Researcher: The target is an odorant-binding protein from Aphidius gifuensis.

Target sequence: MVIAICPATNETVDVNLKELSGGWYVTAATPVTGQVGKCLYFEIEKSENNEFIMNFTSTSYRNNQRIWWDVRGFQNGKILMAKWRLSTSAKPIGPFQHQVVAINHDEYIAIIVCATDTKHITKGQVALILSRQKILPPTILINLKTIMAKYVDRNDILDIDNTCDGITI

Starting minibinder: MSIEKYKELFNKLNESSKDIVKDIKESLKKDEEFGLSDKKIEEILAEVTEKIYEATKKNGGLNLRQYFAVFLLVKDLMHN

Backbone model:
């Protein structure tokens, strides 16, 4: 890994939770292969008091079932703080800093998820590229990966095939 | 056999990694949504422990991507 830093405040885009609301496909991400699944989707909803839900769904490569994660958080200035849960009664992981580095709210969002050193993990970054459509135009996707290369190894940002044939979102 | 492998690998983990496995075990035991048997929980923990062991044996800790990968694996196994 040549580059692995968190965005600075002046590199983080100010976002409006109402404008983020609705559905977003994950078109590229840095998770390890085999853990991502297919047809990856976030549903974002603004709640009261700068709170939000960004529930994540995916189709399991193991059994083709739709898997659902409870993801909830709040906006703190430019930063979205979110926790992830295995189930309603599970202890959440996080909160993690979700920092937007590029946005067109009708089309795409580029997000860096960051953590500092804690008891359980060393410092690290995850990159996510989200789209209103299942597929982003290649020139836009290439440009977003270039922007995100400041924070993660560009070669780790893997394309996700969201054909979703036979899958109800 | 997977229980024996789980215990062997768990004992090789550093303390931080052991705490992660224990937290996952507690979450799985508290779960009321998936109806997980004790046997299923042990099977999940065995596979998760192996993944954590392989990820940490050189450097002693998980980075954020590896941590999410473990978390996503646990959830996938809960559905199976």
């Amino acid at each position: 890994m040549v580059i692995a830093i968190c965005p600075a405040t002046n590199e983080t885009v100010d976002v409006n939770l109402k404008e983020l609301s609705g559905g977003w496909y994950v078109t590229a991400a840095t998770p390890v292969t085999g853990q991502v699944g297919k047809c990856l989707y976030f549903e974002i909803e603004k709640s009261e008091n700068n709170e939000f839900i960004m529930n994540f769904t995916s189709t399991s490569y193991r059994n083709n079932q739709r898997i659902w994660w409870d993801v909830r958080g709040f906006q703190n200035g430019k930063i979205l703080m979110a926790k992830w849960r295995l189930s309603t009664s599970a202890k959440p992981i996080g909160p993690f800093q979700h920092q937007v580095v590029a946005i067109n709210h009708d089309e795409y969002i580029a997000i860096i998820v960051c953590a500092t050193d804690t008891k359980h993990i060393t410092k690290g970054q995850v990159a996510l590229i989200l789209s209103r459509q299942k597929i982003l135009p290649p020139t836009i996707l290439i440009n977003l990966k270039t922007i995100m290369a400041k924070y993660v190894d560009r070669n780790d940002i893997l394309d996700i095939d969201n054909t979703c044939d036979g899958i109800t979102i | 056999m997977s229980i024996e492998k789980y215990k062997e690998l768990f004992n090789k983990l550093n303390e931080s990694s052991k705490d992660i496995v224990k937290d996952i075990k507690e979450s799985l035991k508290k779960d009321e949504e998936f109806g997980l048997s004790d046997k299923k929980i042990e099977e999940i923990l065995a596979e998760v422990t192996e993944k954590i062991y392989e990820a940490t044996k050189k450097n002693g800790g998980l980075n954020l991507r590896q941590y999410f990968a473990v978390f996503l694996l646990v959830k996938d196994l809960m559905h199976n």

Modeller: The structures, and the binding outcomes drawn from them, are computed rather than measured.

Researcher: The first candidate combines L72F and D76P in the binder's fourth helix. L72 rests against target W69, while D76 hydrogen-bonds to target S60, forms a salt bridge with R62 and touches I67. Is the binder predicted to become less sticky?

Modeller: No, it is predicted to be stickier, and this becomes the current lead. F72 reaches target V32, V36, F56, W69 and W84, while P76 keeps only I67. The ring probably fills a hydrophobic pocket better than leucine, but the mutations arrive together, so neither earns the credit alone.

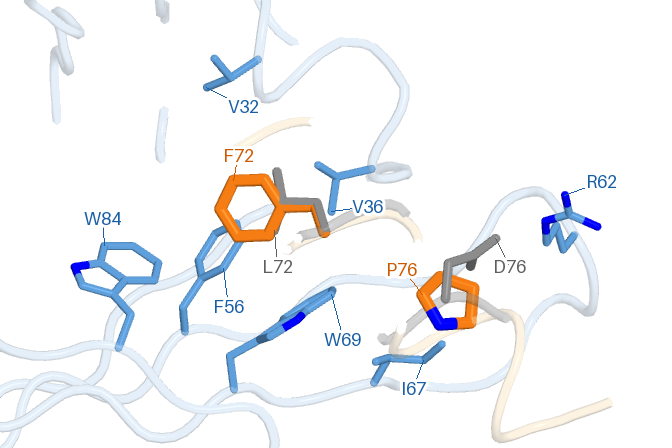
L72F and D76P, with old side chains gray, new ones orange, and target V32, V36, F56, R62, I67, W69 and W84 blue. These views use one predicted model apiece and draw its polar contacts as dashes; the text counts only contacts that most of the models share.

Researcher: Binder A69, in the same helix, has no stable target contact. Should A69D be considered a downgrade?

Modeller: No, it is predicted to be a lateral move, so A69 stays. The aspartate meets target V32, whose nonpolar side chain presumably offers a carboxylate little.

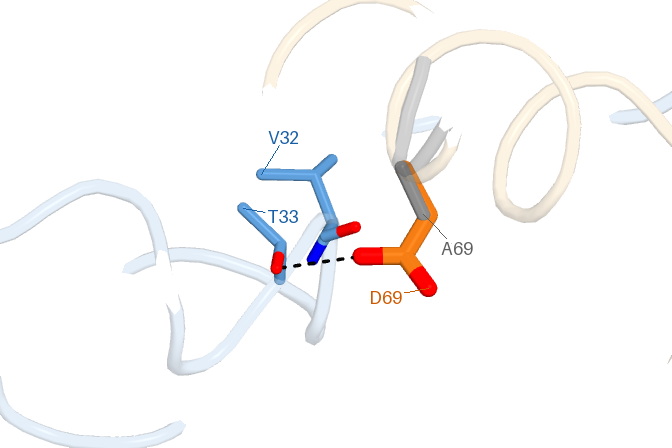
A69D beside target V32 and T33.

Researcher: The binder's loop residue E33 only grazes target W68 and S87. Does E33Q reduce predicted affinity?

Modeller: No, predicted affinity is about the same, and we keep E33. Glutamine makes no lasting contact, suggesting that this peripheral charge matters little.

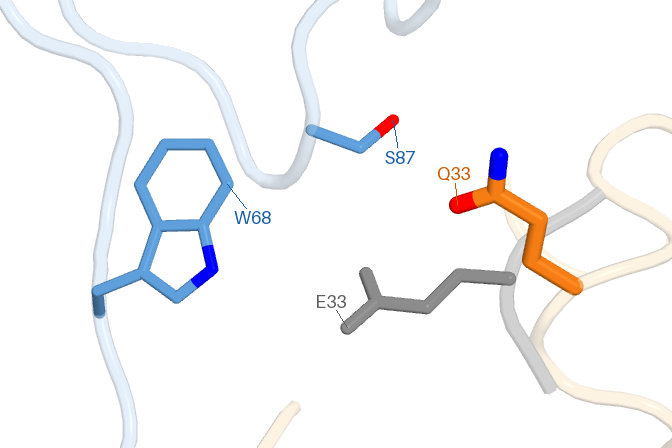
E33Q with target W68 and S87.

Researcher: F71, in binder helix 4, lies against target W69, W84, R85, L86 and I93. With F71I, is the modelled binder less sticky?

Modeller: Yes, it is predicted to be less sticky, so F71 stays. Isoleucine retains only I93, and binder F68 loses its own contact with that residue. The smaller, branched side chain apparently cannot span the patch that the ring covers.

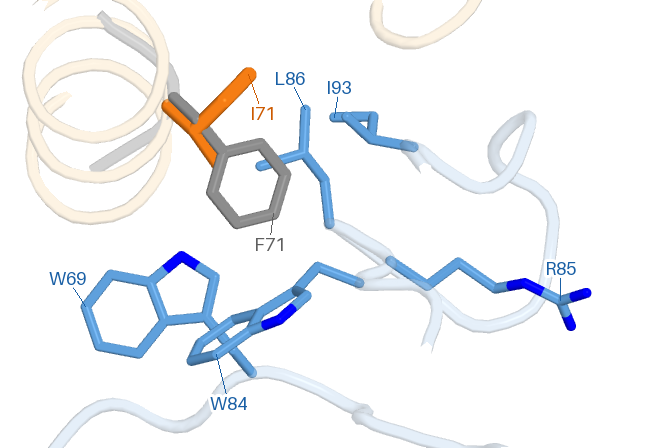
F71I among target W69, W84, R85, L86 and I93.

Researcher: G61 sits in the binder loop before helix 4, without a consistent target partner. Is G61K a downgrade from the current lead?

Modeller: No, it is a predicted upgrade and is carried forward. Lysine hydrogen-bonds to the backbone of target T118 and K119 and lies along K119, I121 and T122. It likely fastens this target loop, with its amine serving the carbonyls and its hydrocarbon stem providing packing.

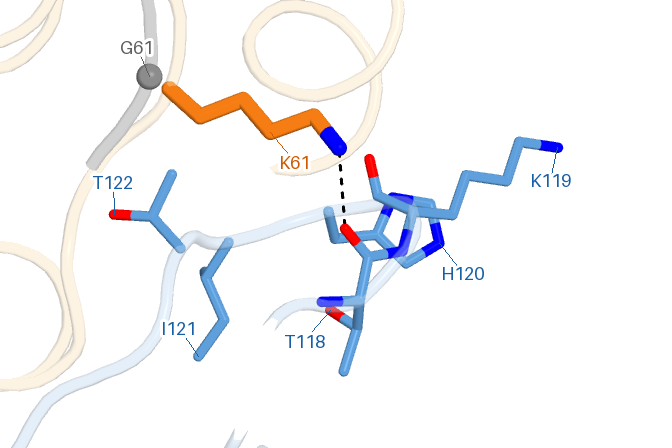
G61K alongside the target loop from T118 to T122.

Researcher: Binder F10, in helix 1, is away from the interface. Does F10Y lower the computed affinity?

Modeller: No, computed affinity hardly moves, and the current lead stands. Tyrosine does not engage the target either, which probably explains why its hydroxyl adds nothing.

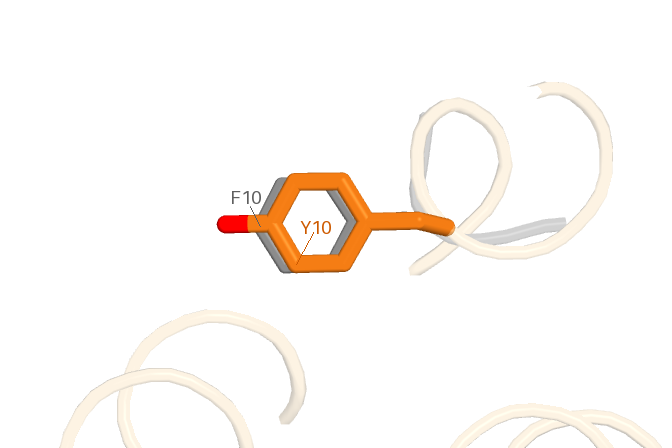
F10Y, with no target residue near enough to draw.

Researcher: Back at binder F71, which covers target W69, W84, R85, L86 and I93, is F71M expected to make the binder less sticky?

Modeller: Yes, weaker binding is predicted, and F71 is retained. Methionine reaches L86 and I93 but misses R85 and both tryptophans. Together with isoleucine, this suggests that hydrophobicity alone is insufficient and the site prefers a broad aromatic face.

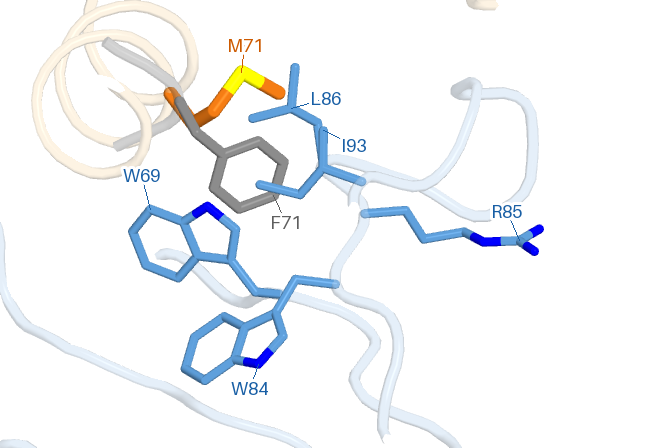
F71M among target W69, W84, R85, L86 and I93.

Researcher: This candidate pairs A55L with V74T. Binder A55, in helix 3, has no regular target contact, and V74, in helix 4, touches target L86. Is the pair a step down?

Modeller: No, the prediction is a step sideways, and neither is kept. L55 stays off the target and T74 still touches L86. Hydrogen bonds appear from binder E33 to target W68 and between the backbones of binder L64 and target T122, without evident net benefit.

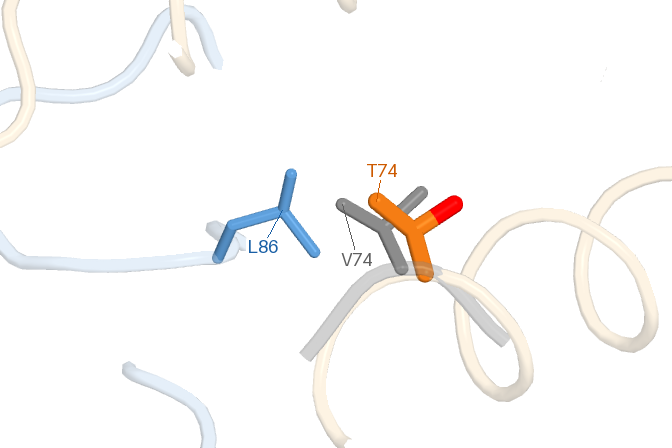
V74T next to target L86.

Researcher: In the current lead, D19 of helix 2 just brushes target H120. Does D19E reduce predicted affinity?

Modeller: No, it leaves predicted affinity much as it is, so D19 stays. The longer glutamate hydrogen-bonds to H120, but competition from water may cancel the gain.

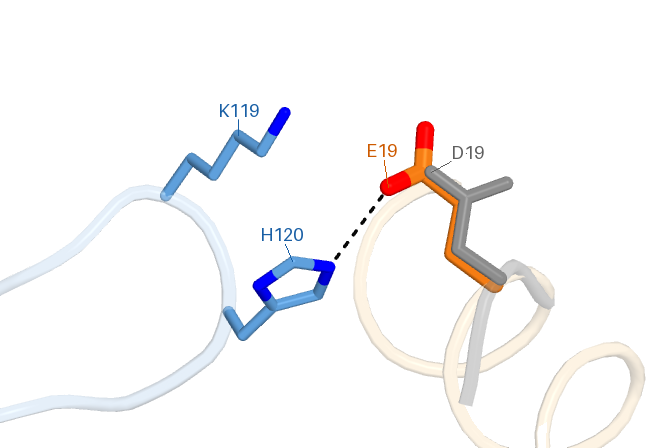
D19E near target K119 and H120.

Researcher: Binder K61 bonds to the backbone of target T118 and K119 and leans on K119, I121 and T122. Does K61R loosen the predicted grip?

Modeller: No, it is modelled as about equally sticky, and lysine stays. Arginine forms a salt bridge with target D117, bonds to the backbone of T118 and I121, and touches I121 and T122. Either long, positive side chain seems able to hold this loop.

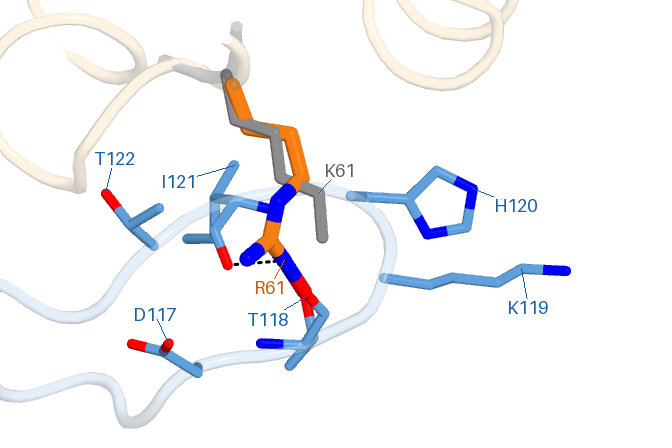
K61R alongside target residues D117 to T122.

Researcher: Y67, in binder helix 4, sits against target I93, F96 and I121. Should Y67R count as a downgrade?

Modeller: No, it is a predicted upgrade and becomes the current lead. Arginine keeps only I121, while binder L64 gains a backbone hydrogen bond with target T122. The neighbouring backbone may settle better, but that bond also appears with A55L and V74T without benefit, so the contacts do not fully explain this.

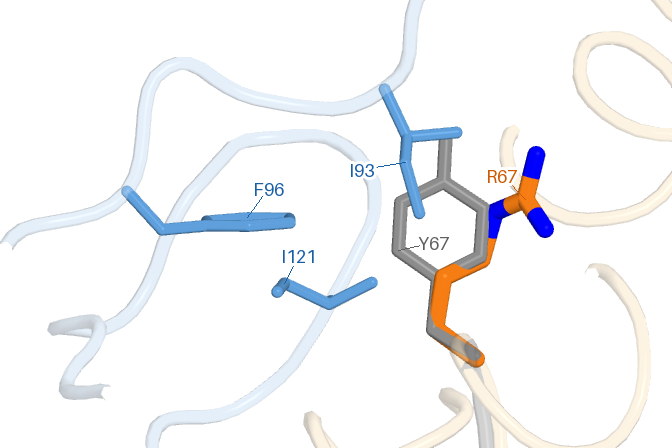
Y67R with target I93, F96 and I121.

Researcher: Binder S16, in helix 2, touches target H120. Does S16Y weaken the expected affinity?

Modeller: No, expected affinity is similar, and serine remains. Tyrosine covers target K119 as well as H120, but binder L64 loses touch with target I121, so the changes may offset each other.

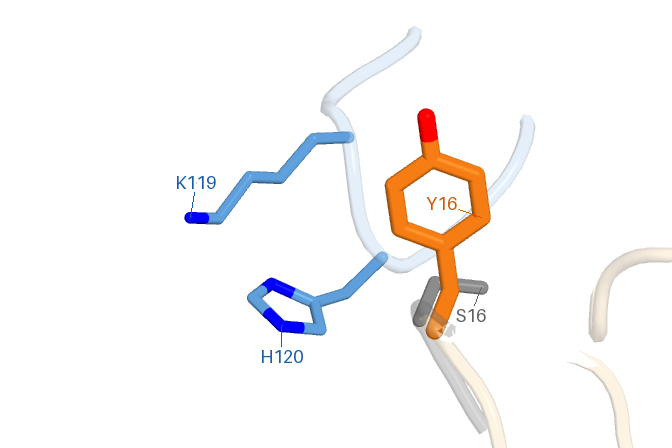
S16Y beside target K119 and H120.

Researcher: Binder R67 touches target I121, and F72 nestles among target V32, T33, V36, F56, W69 and W84. With R67A and F72Q together, is the binder predicted to be less sticky?

Modeller: Yes, far less sticky in the prediction, and both are dropped. A67 still touches I121, but Q72 keeps only V36 and W69, and the backbone bond from binder L64 to target T122 disappears. A polar amide in the hydrophobic pocket is a plausible cost, though this candidate cannot separate the mutations.

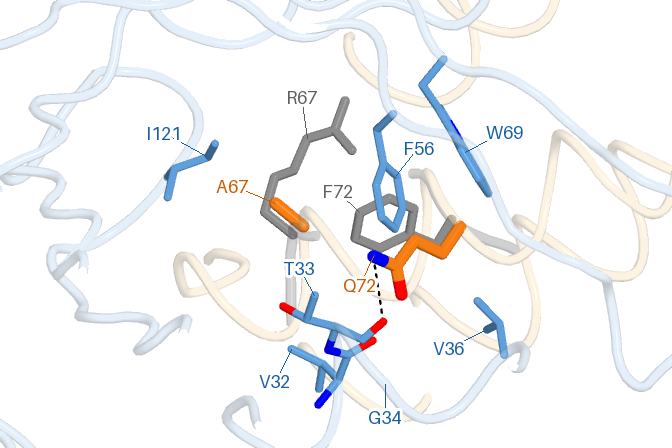
R67A and F72Q with target V32, T33, G34, V36, F56, W69 and I121.

Researcher: In the binder's loops, E33 skims target W68 and S87, while H79 hydrogen-bonds to target Q65 and rests on Q65 and I67. Is E33D with H79M a downgrade?

Modeller: No, the pair is essentially level in the prediction and is not adopted. D33 only grazes S87. M79 keeps the packing without the hydrogen bond, hinting that this bond is dispensable.

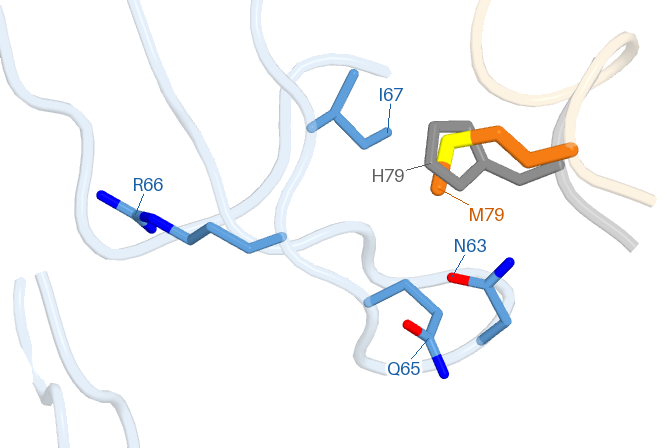
H79M near target N63, Q65, R66 and I67.

Researcher: L64, in binder helix 4, is surrounded by target F96, V113, C114, A115, I121, G124, Q125 and V126, and bonds to the T122 backbone. Binder P76 touches target I67. Does L64Y with P76D reduce predicted affinity?

Modeller: Yes, predicted affinity falls sharply, so the current lead stands. Y64 keeps those partners except I121, and D76 trades I67 for its original bonds to target S60 and R62. Binder F68 loses target V32 and V113, and binder L62 loses a hydrogen bond to T122. Tyrosine may crowd a pocket suited to leucine, but removing the proline could also contribute.

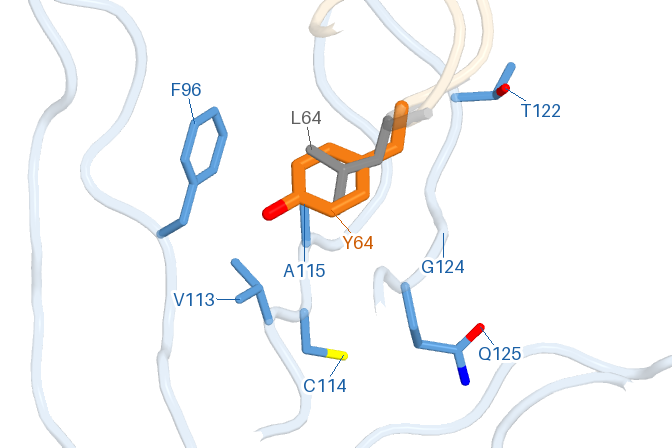
L64Y among target F96, V113, C114, A115, T122, G124 and Q125.

Researcher: Binder R67 has target I121 as its partner. Does R67V make the modelled binder less sticky?

Modeller: Yes, it is predicted to be less sticky, and arginine stays. Valine still meets I121, but binder L64 loses its backbone bond to target T122, and binder F72 loses target T33. Since tyrosine also trails arginine, a flexible, positive side chain may help indirectly, perhaps through how the helix sits.

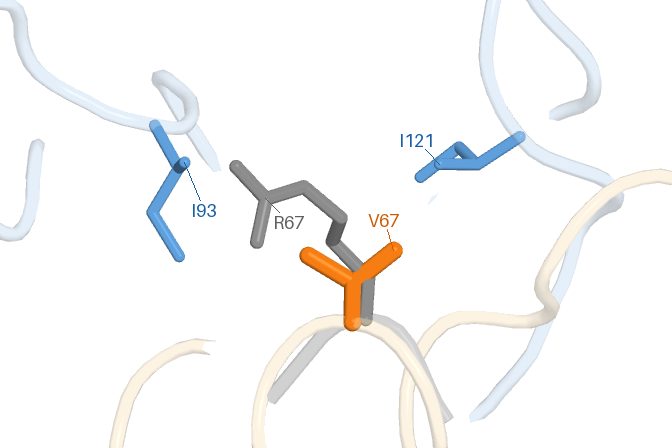
R67V with target I93 and I121.

Researcher: L77, in binder helix 4, makes only glancing contact with target R62. Does L77M lower computed affinity?

Modeller: No, computed affinity is about unchanged, and leucine is kept. Methionine hardly reaches R62 either. The salt bridge from binder E47 to target R62 disappears, which suggests it contributes little.

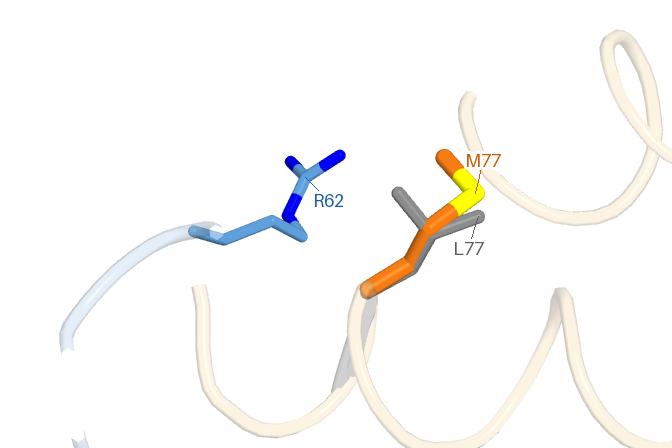
L77M near target R62.

Researcher: In binder helix 4, F68 contacts target V32, W84, I93, F96, V113 and V126, and F71 covers target W69, W84, R85, L86 and I93. Is F68Y with F71N a downgrade?

Modeller: Yes, a large predicted downgrade, and neither is kept. Y68 holds only W84 and F96, while N71 merely brushes W69, L86 and I93. Added polarity probably suits this largely hydrophobic surface poorly. Other replacements of F71 already fare worse alone, so the share due to F68Y is unknown.

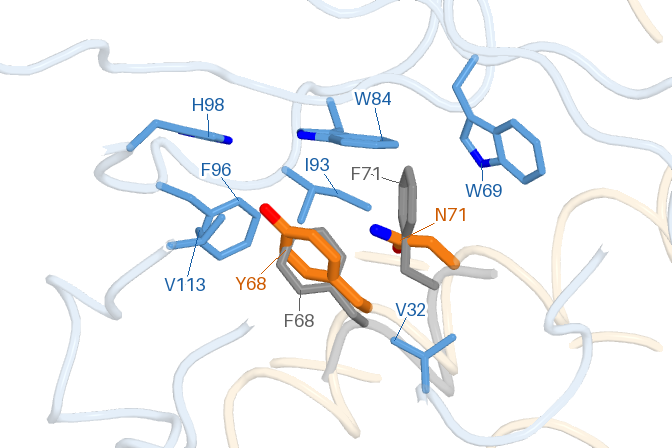
F68Y and F71N among target V32, W69, W84, I93, F96, H98 and V113.

Researcher: Which design is best overall?

Modeller: The one carrying G61K, Y67R, L72F and D76P. It is predicted to bind far better than the start, and its interface is modelled with confidence.

Final sequence: MSIEKYKELFNKLNESSKDIVKDIKESLKKDEEFGLSDKKIEEILAEVTEKIYEATKKNGKLNLRQRFAVFFLVKPLMHN

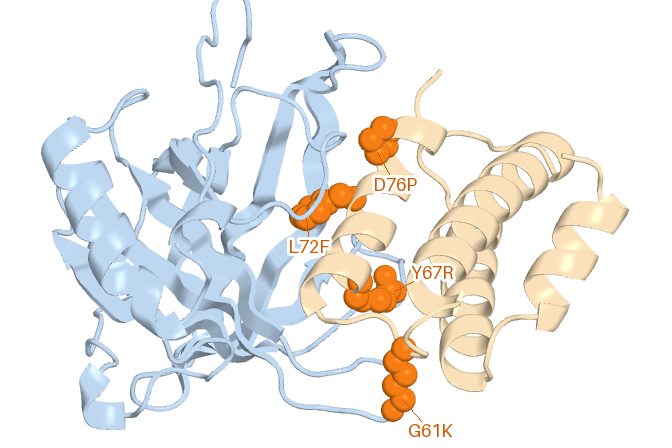
The whole final complex, with the target pale blue, the binder pale orange and the side chains that differ from the start as orange spheres.

Researcher: What does this target want from a binder?

Modeller: The predictions favor a hydrophobic face on binder helix 4. That means leucine at 64, against target F96, V113 and V126, and phenylalanines at 68, 71 and 72, around target W84 and its neighbours. The evidence is cleanest at 71, where both isoleucine and methionine fall short. Support for the others, and for proline at 76, comes from paired mutations.

Beside that face, the predictions favor lysine or arginine at binder position 61, to hydrogen-bond with the backbone of the target loop around T118, and arginine over tyrosine or valine at 67. Binder R65 pairs with target D156, and binder K75 bonds to the backbone of target W68 and L86, though no candidate tests either.

The predictions argue against smaller or polar replacements for the central rings and, less certainly, against extra bulk at 64. Added contacts at the edges, as at binder positions 16 and 19, bring little expected gain.